Client: How does a small helical protein grip a sheet surface that mixes greasy side chains with charges and polar backbone groups? My target is a bacterial DUF3876 domain-containing protein: MKEEMLFNLDVFIGNWESVNLHPTVMIYKNDKGYLLSIIHINETTQQAQPATYEILADEIGYYIFYDLKRVNVTYDRKTDLLTLSSLGDYMRN

My starting minibinder has 65 residues: PKEEAERLSQEAIDAVAGNPARGKGLKKAFSGALQLIAGAPESDQPQFYSILADFARGVIKKAAQ

In silico complex, binder last:
């Protein structure tokens, strides 16, 4: 029952652009699970400083621990929008 | 896979060249993604290049509309 209410994380795989001018987010999968990288760029040096988080799941849904706080990872299939609760909305394409 | 993703990234940038602000933003996004991929384990890199290629294809498709 609970599994039927959660989207398969494979649908999240992609490169996601913020609608709020925040850094780009990439979601991907490896042997250890699903990961989310926030791709910070130093404006002076133009060097990428990615921060990578493991996507976790519980009875409520998917989330990451960002700055020692729970940030929910949700997806709306009607709009194809990814939402990271305190970080806002992201789109791809 | 690497060469294709890089080529598509440049093609996407070229496709939006008529909008300089969009082009600058896209160039930064591709640069950041390529740097992330370069720092990743080799076993993960094929997936990263595929993700970037799909994104670039989407940009090219939208620019053609």
């Amino acid at each position: 029952m609970k599994e039927e209410m959660l989207f398969n994380l494979d649908v999240f795989i992609g490169n996601w652009e913020s609608v709020n001018l925040h850094p780009t987010v990439m979601i991907y999968k490896n042997d250890k699970g699903y990961l989310l990288s926030i791709i910070h760029i130093n404006e002076t040096t133009q060097q990428a400083q990615p921060a990578t988080y493991e996507i976790l799941a519980d009875e409520i849904g998917y989330y990451i621990f960002y700055d020692l706080k729970r940030v929910n990872v949700t997806y709306d299939r009607k709009t194809d929008l990814l939402t990271l609760s305190s970080l806002g909305d992201y789109m791809r394409n | 896979p690497k060469e294709e993703a890089e080529r598509l990234s440049q093609e996407a940038i070229d496709a939006v060249a008529g909008n300089p602000a969009r082009g600058k933003g896209l160039k930064k996004a591709f640069s950041g993604a390529l740097q992330l991929i370069a720092g990743a384990p080799e076993s993960d890199q094929p997936q990263f290049y595929s993700i970037l290629a799909d994104f670039a294809r989407g940009v090219i498709k939208k620019a053609a509309q």

Consultant: It has to cover nonpolar surface while finding partners for any polar groups it takes away from water. All structures and binding changes here are computed predictions, not laboratory measurements. Each substitution is in the binder and is judged against the current lead, initially your starting design.

Client: Gln47, on binder helix 3, lies against target Tyr28 and hydrogen-bonds to the backbone of target Lys29. Would you expect Q47W to help engagement?

Consultant: No, it is predicted to hinder engagement severely. No reliable bound arrangement emerges. Perhaps tryptophan's double ring is too bulky here.

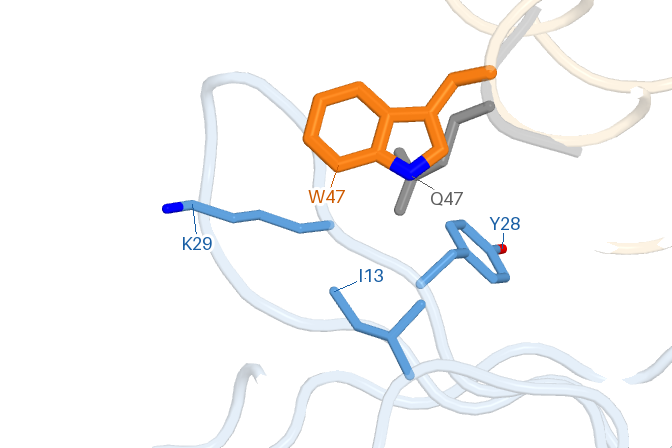
Q47W is overlaid on the earlier pose near target Ile13, Tyr28 and Lys29, with the old side chain gray, the new one orange and target residues blue. The close-ups each come from a single predicted structure, whose polar contacts are dashed; the discussion ignores those that don't recur across predictions.

Client: Ile51, on the same helix, touches target Ile13, Gly14, Asn15 and Met26. Is the I51T variant a stronger binder?

Consultant: No, it is predicted to be far weaker, and its placement is uncertain. The smaller, more polar threonine probably covers this patch poorly.

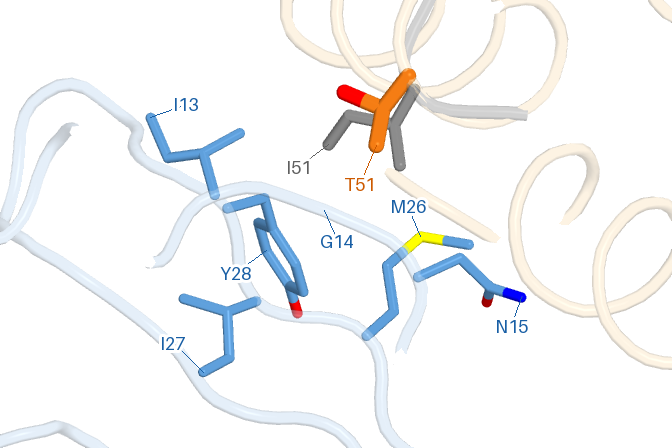
I51T is overlaid on the earlier pose beside target Ile13, Gly14, Asn15 and Met26.

Client: Should I prioritize I51Y, replacing the same isoleucine over that patch?

Consultant: There is no particular reason to; predicted binding is about the same, so Ile51 stays. Tyrosine keeps only target Ile13, and binder Gln47 loses its contacts, while binder Leu26 and Ala29 reach target Glu17 and Thr24, respectively. The gains may offset the losses.

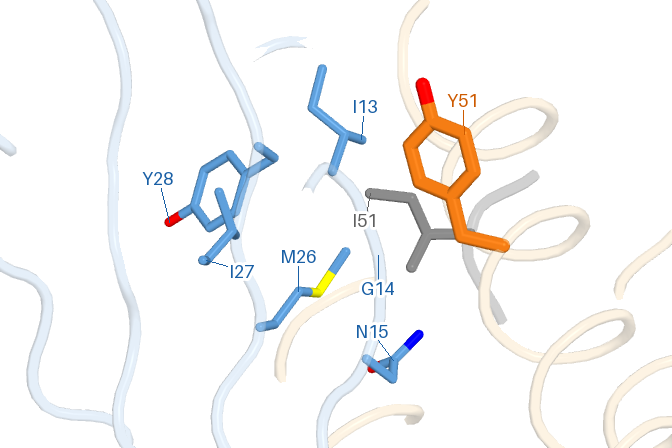
I51Y is shown with target Ile13, Gly14, Asn15 and Met26.

Client: Binder Phe48, also on helix 3, rests on target Met26 and Tyr28. Would F48D help?

Consultant: No, I expect it to hurt badly. The binder finds no convincing position, probably because burying a carboxylate against these largely nonpolar side chains is costly.

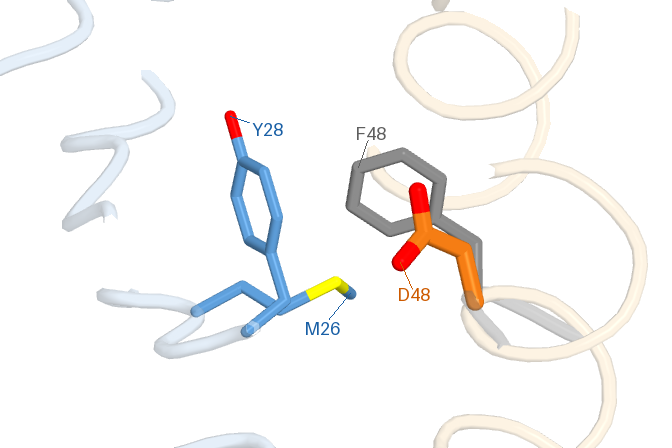
F48D is overlaid on the earlier pose beside target Met26 and Tyr28.

Client: Gly25, on binder helix 2, has no consistent target contact. Does G25R give a stronger binder?

Consultant: Yes, it is predicted to be stronger, and it becomes the current lead. Arginine reaches Leu21 in a target loop, plausibly using its long hydrocarbon stem to cover surface that glycine cannot.

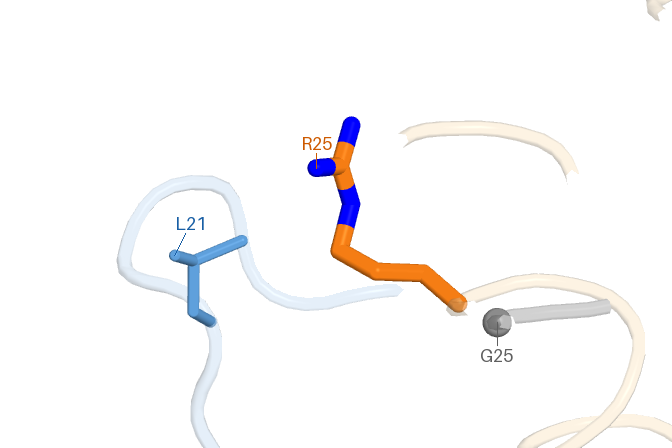
G25R is shown with target Leu21.

Client: Binder Leu36, on helix 2, now touches target Met26, Ser37, Ile39 and Pro50. Should I prioritize L36F?

Consultant: Yes, predicted binding rises, so L36F joins G25R. The ring keeps those partners and adds target Tyr28, although binder Ile51 loses touch with that tyrosine. Phenylalanine seems to fill this mostly hydrophobic area better.

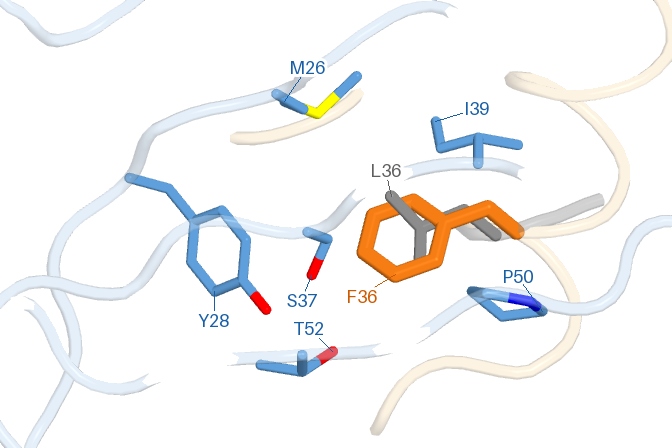
L36F is shown with target Met26, Tyr28, Ser37, Ile39 and Pro50.

Client: Binder Gly58, on helix 3, only grazes the target's terminal Asn93. Would you expect G58E to help?

Consultant: No, modelled engagement seems unaffected, so glycine stays. The glutamate and binder Val59 touch target Asn93, and binder Arg22 hydrogen-bonds to its backbone. However, binder Asp44 loses its hydrogen bond to target Asn30, which may cancel any benefit.

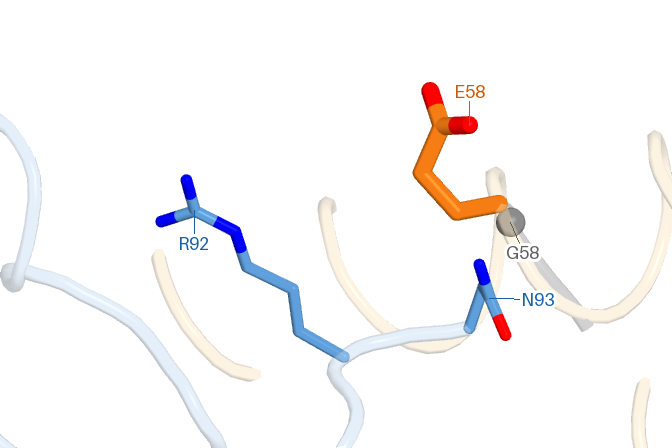
G58E is shown with target Arg92 and Asn93.

Client: Binder Gln35, on helix 2, hydrogen-bonds to the backbone of target Gln46 and Ala48 and lies against target Gln47 and Ala48. Is Q35T stronger than the current lead?

Consultant: No, it is computed to be far weaker. Threonine keeps the packing but loses the hydrogen bonds, probably because it is too short. Contacts shift elsewhere too: binder Arg25 gains a salt bridge to target Glu17, for example, while binder Lys28 and Phe36 leave target Ile41 and Tyr28, respectively.

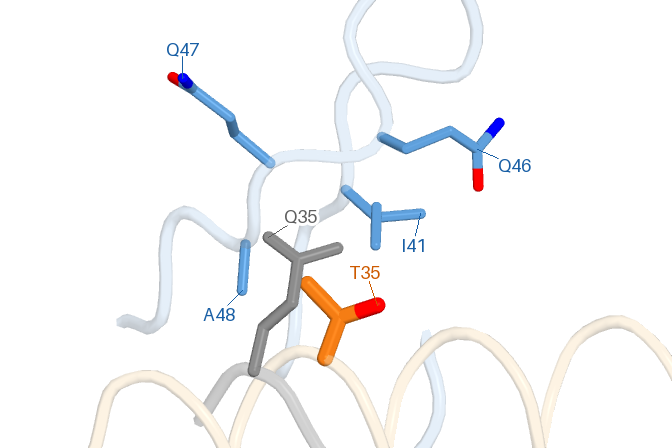
Q35T is shown with target Ile41, Gln46, Gln47 and Ala48.

Client: Returning to binder Gly58 and its faint contact with target Asn93, should I prioritize G58L?

Consultant: No, deprioritize it; predicted binding falls. Leucine touches target Arg92 and Asn93, while the bond from binder Asp44 to target Asn30 disappears. Glutamate loses that bond too, so the difference may be that a greasy group suits this polar edge less well.

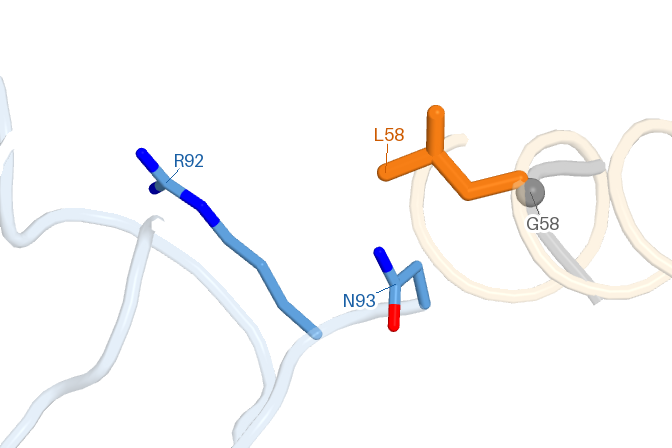
G58L is shown with target Arg92 and Asn93.

Client: Binder Phe36 covers target Met26, Tyr28, Ser37, Ile39 and Pro50. Would F36D help engagement?

Consultant: No, a large loss is predicted, with no dependable complex. Aspartate likely gives up the ring's packing and puts a charge in a hydrophobic setting.

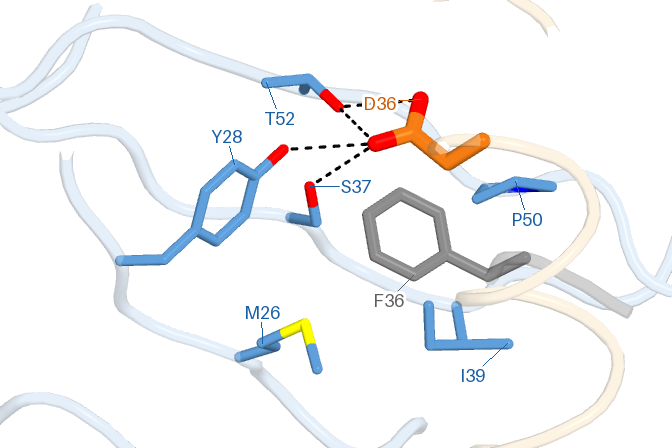
F36D is shown with target Met26, Tyr28, Ser37, Ile39 and Pro50.

Client: Is G58Y, replacing the glycine that skims target Asn93, a stronger binder?

Consultant: No, it is predicted to be much weaker. Tyrosine touches target Arg92 and Asn93 and even hydrogen-bonds to the latter's backbone, so the contacts don't explain the drop. Its rigid bulk may be hard to accommodate.

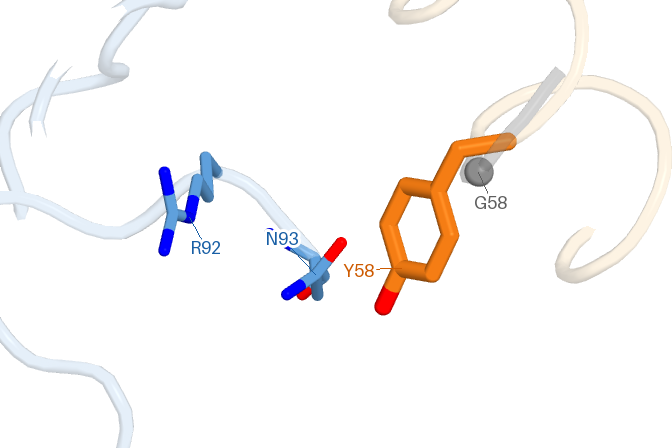
G58Y is shown with target Arg92 and Asn93.

Client: Binder Ala29, on helix 2, just brushes target Thr24. Does A29I deserve priority?

Consultant: Yes, expected binding rises, and A29I joins G25R and L36F in the current lead. Isoleucine leans on target Glu17, though binder Phe55 loses a contact with target Arg92. The larger side chain may fill space beside the glutamate's carbon stem.

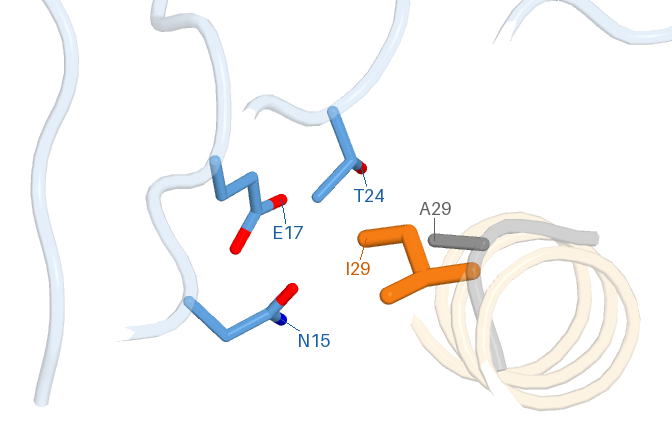
A29I is shown with target Asn15, Glu17 and Thr24.

Client: Binder Lys61, on helix 3, makes no lasting contact with the target. Would K61R help?

Consultant: No, predicted engagement hardly changes, and lysine stays. Arginine finds no regular partner either, so this presumably just trades one exposed positive charge for another.

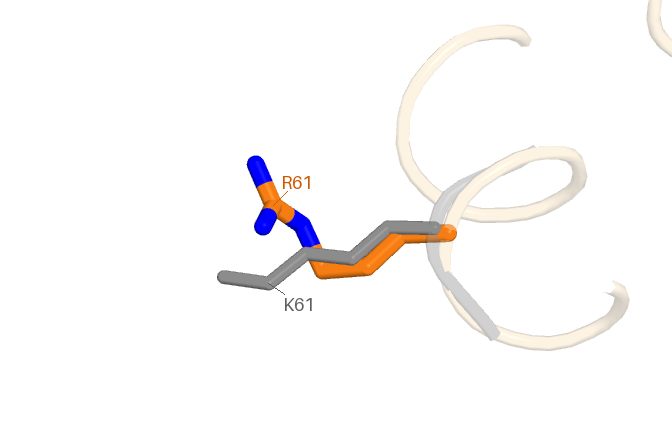
K61R is shown with no target residue close enough to draw.

Client: Binder Phe55, on helix 3, lies across target Asn15 and Glu17. Is F55I stronger than the current lead?

Consultant: No, it is far weaker in the predictions, which cannot place it reliably. A flat ring may cover this stretch of strand in a way that the shorter, branched isoleucine cannot.

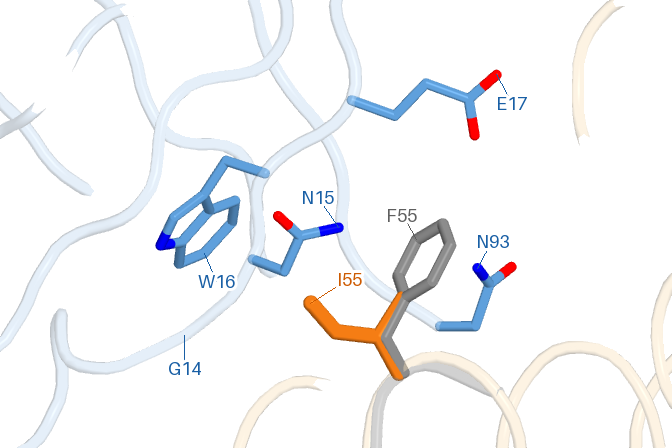
F55I is overlaid on the earlier pose near target Asn15, Trp16 and Glu17.

Client: Binder Arg22, on helix 2, forms a salt bridge with target Glu17. Should I prioritize R22P?

Consultant: No, computed binding falls sharply. Proline makes no sustained target contact. Losing the charge pair probably matters, and proline may also disturb the helix; this design cannot separate the two effects.

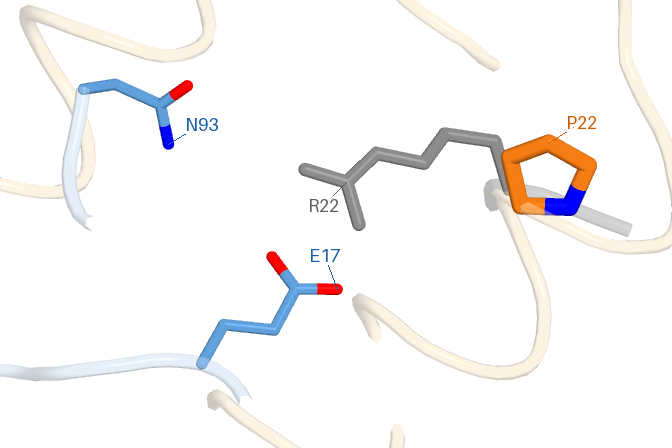
R22P is shown with target Glu17 and Asn93.

Client: Would you expect F36P to help, replacing the ring that spans the patch around target Met26 and Ile39?

Consultant: No, I expect it to hinder engagement greatly. No credible docking emerges. Proline likely sacrifices the packing while breaking helix 2's backbone hydrogen bonding.

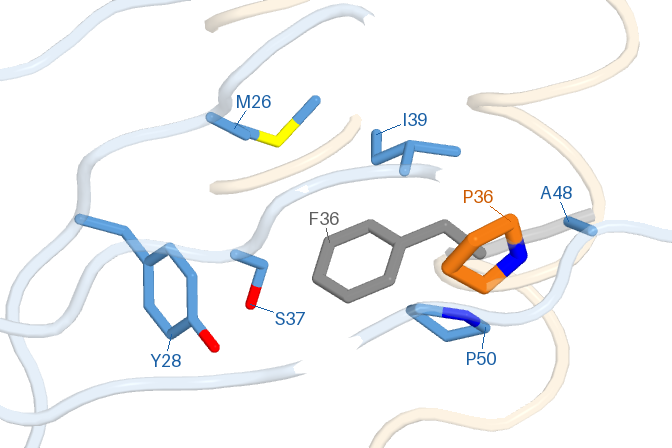
F36P is overlaid on the earlier pose near target Met26, Tyr28, Ile39 and Pro50.

Client: Binder Phe48 still rests on target Met26 and Tyr28. Is the F48L variant stronger?

Consultant: Yes, it is predicted to be stronger, and it becomes the current lead. Leucine keeps both partners, and binder Gln47 and Ile51 regain contact with target Tyr28. Unlike aspartate it stays hydrophobic, and being smaller than phenylalanine may let its neighbors settle closer.

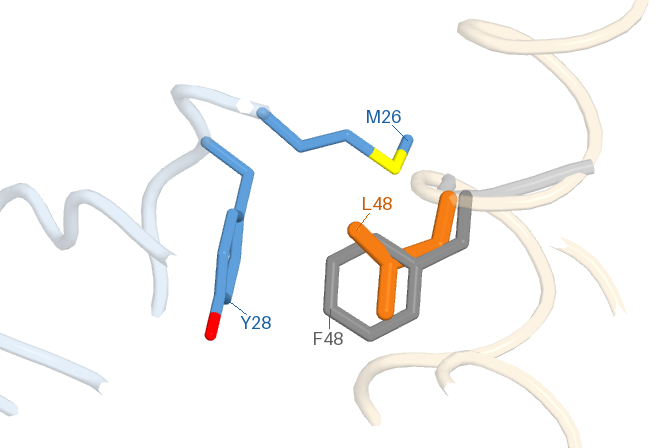
F48L is shown with target Met26 and Tyr28.

Client: With binder Gln47 touching target Tyr28 and bonding to the backbone of target Lys29, should I prioritize Q47F?

Consultant: There is no particular reason to; modelled binding is similar, so glutamine stays. Phenylalanine contacts target Ile13 and Tyr28, apparently trading the hydrogen bond for extra packing. A ring can therefore fit, although Q47W sits in a different background, so size may not be the whole difference.

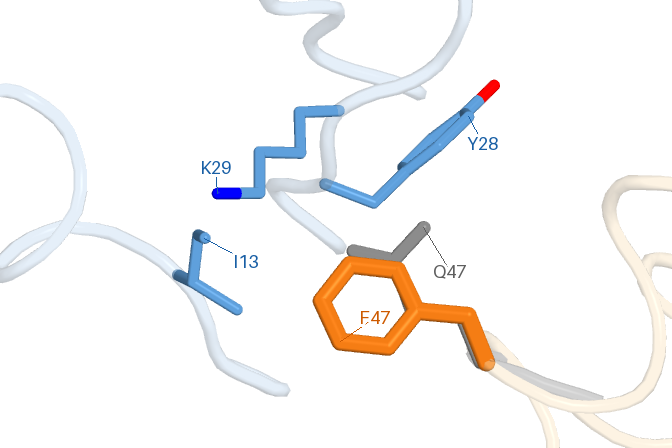
Q47F is shown with target Ile13 and Tyr28.

Client: Which design ranks highest overall?

Consultant: G25R/A29I/L36F/F48L, which is predicted to bind far better than the start, with a confidently modelled interface. Its sequence is: PKEEAERLSQEAIDAVAGNPARGKRLKKIFSGALQFIAGAPESDQPQLYSILADFARGVIKKAAQ

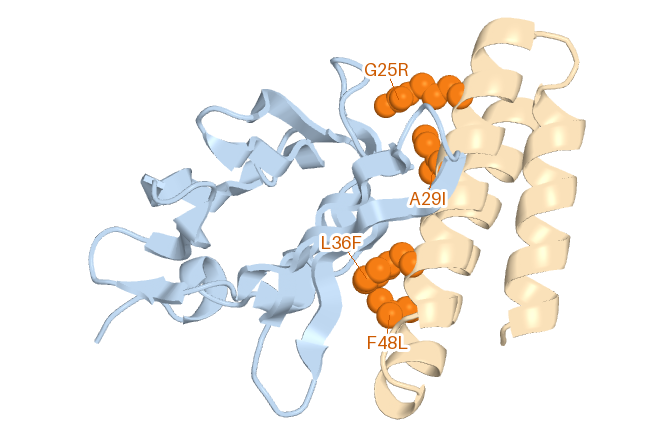
The whole complex is shown with the target pale blue, the binder pale orange and the G25R/A29I/L36F/F48L side chains as orange spheres.

Client: So what does this target want from a binder?

Consultant: The predictions favor hydrophobic cover over target Met26, Tyr28 and their neighbors, sized to each binder position: phenylalanine beats leucine at 36, while leucine beats phenylalanine at 48. Position 51 suits isoleucine and tolerates tyrosine, and 55 prefers its aromatic ring over target Asn15 and Glu17.

Around that center, they favor side chains with reach. Binder Gln35 hydrogen-bonds to the target backbone. Binder Arg22 and Arg25 both pair with target Glu17 in the best design, with binder Ile29 packed alongside. Binder Lys28 pairs with target Glu43, and binder Asp44 bonds to target Asn30, though no substitution tests either. Binder position 47 accepts glutamine or phenylalanine, and 61 accepts lysine or arginine.

The predictions disfavor aspartate at binder positions 36 and 48, proline at 22 and 36, threonine at 35 and 51, isoleucine at 55 and tryptophan at 47. They also disfavor leucine or tyrosine at 58, where none of the substitutions improves on glycine despite reaching the target.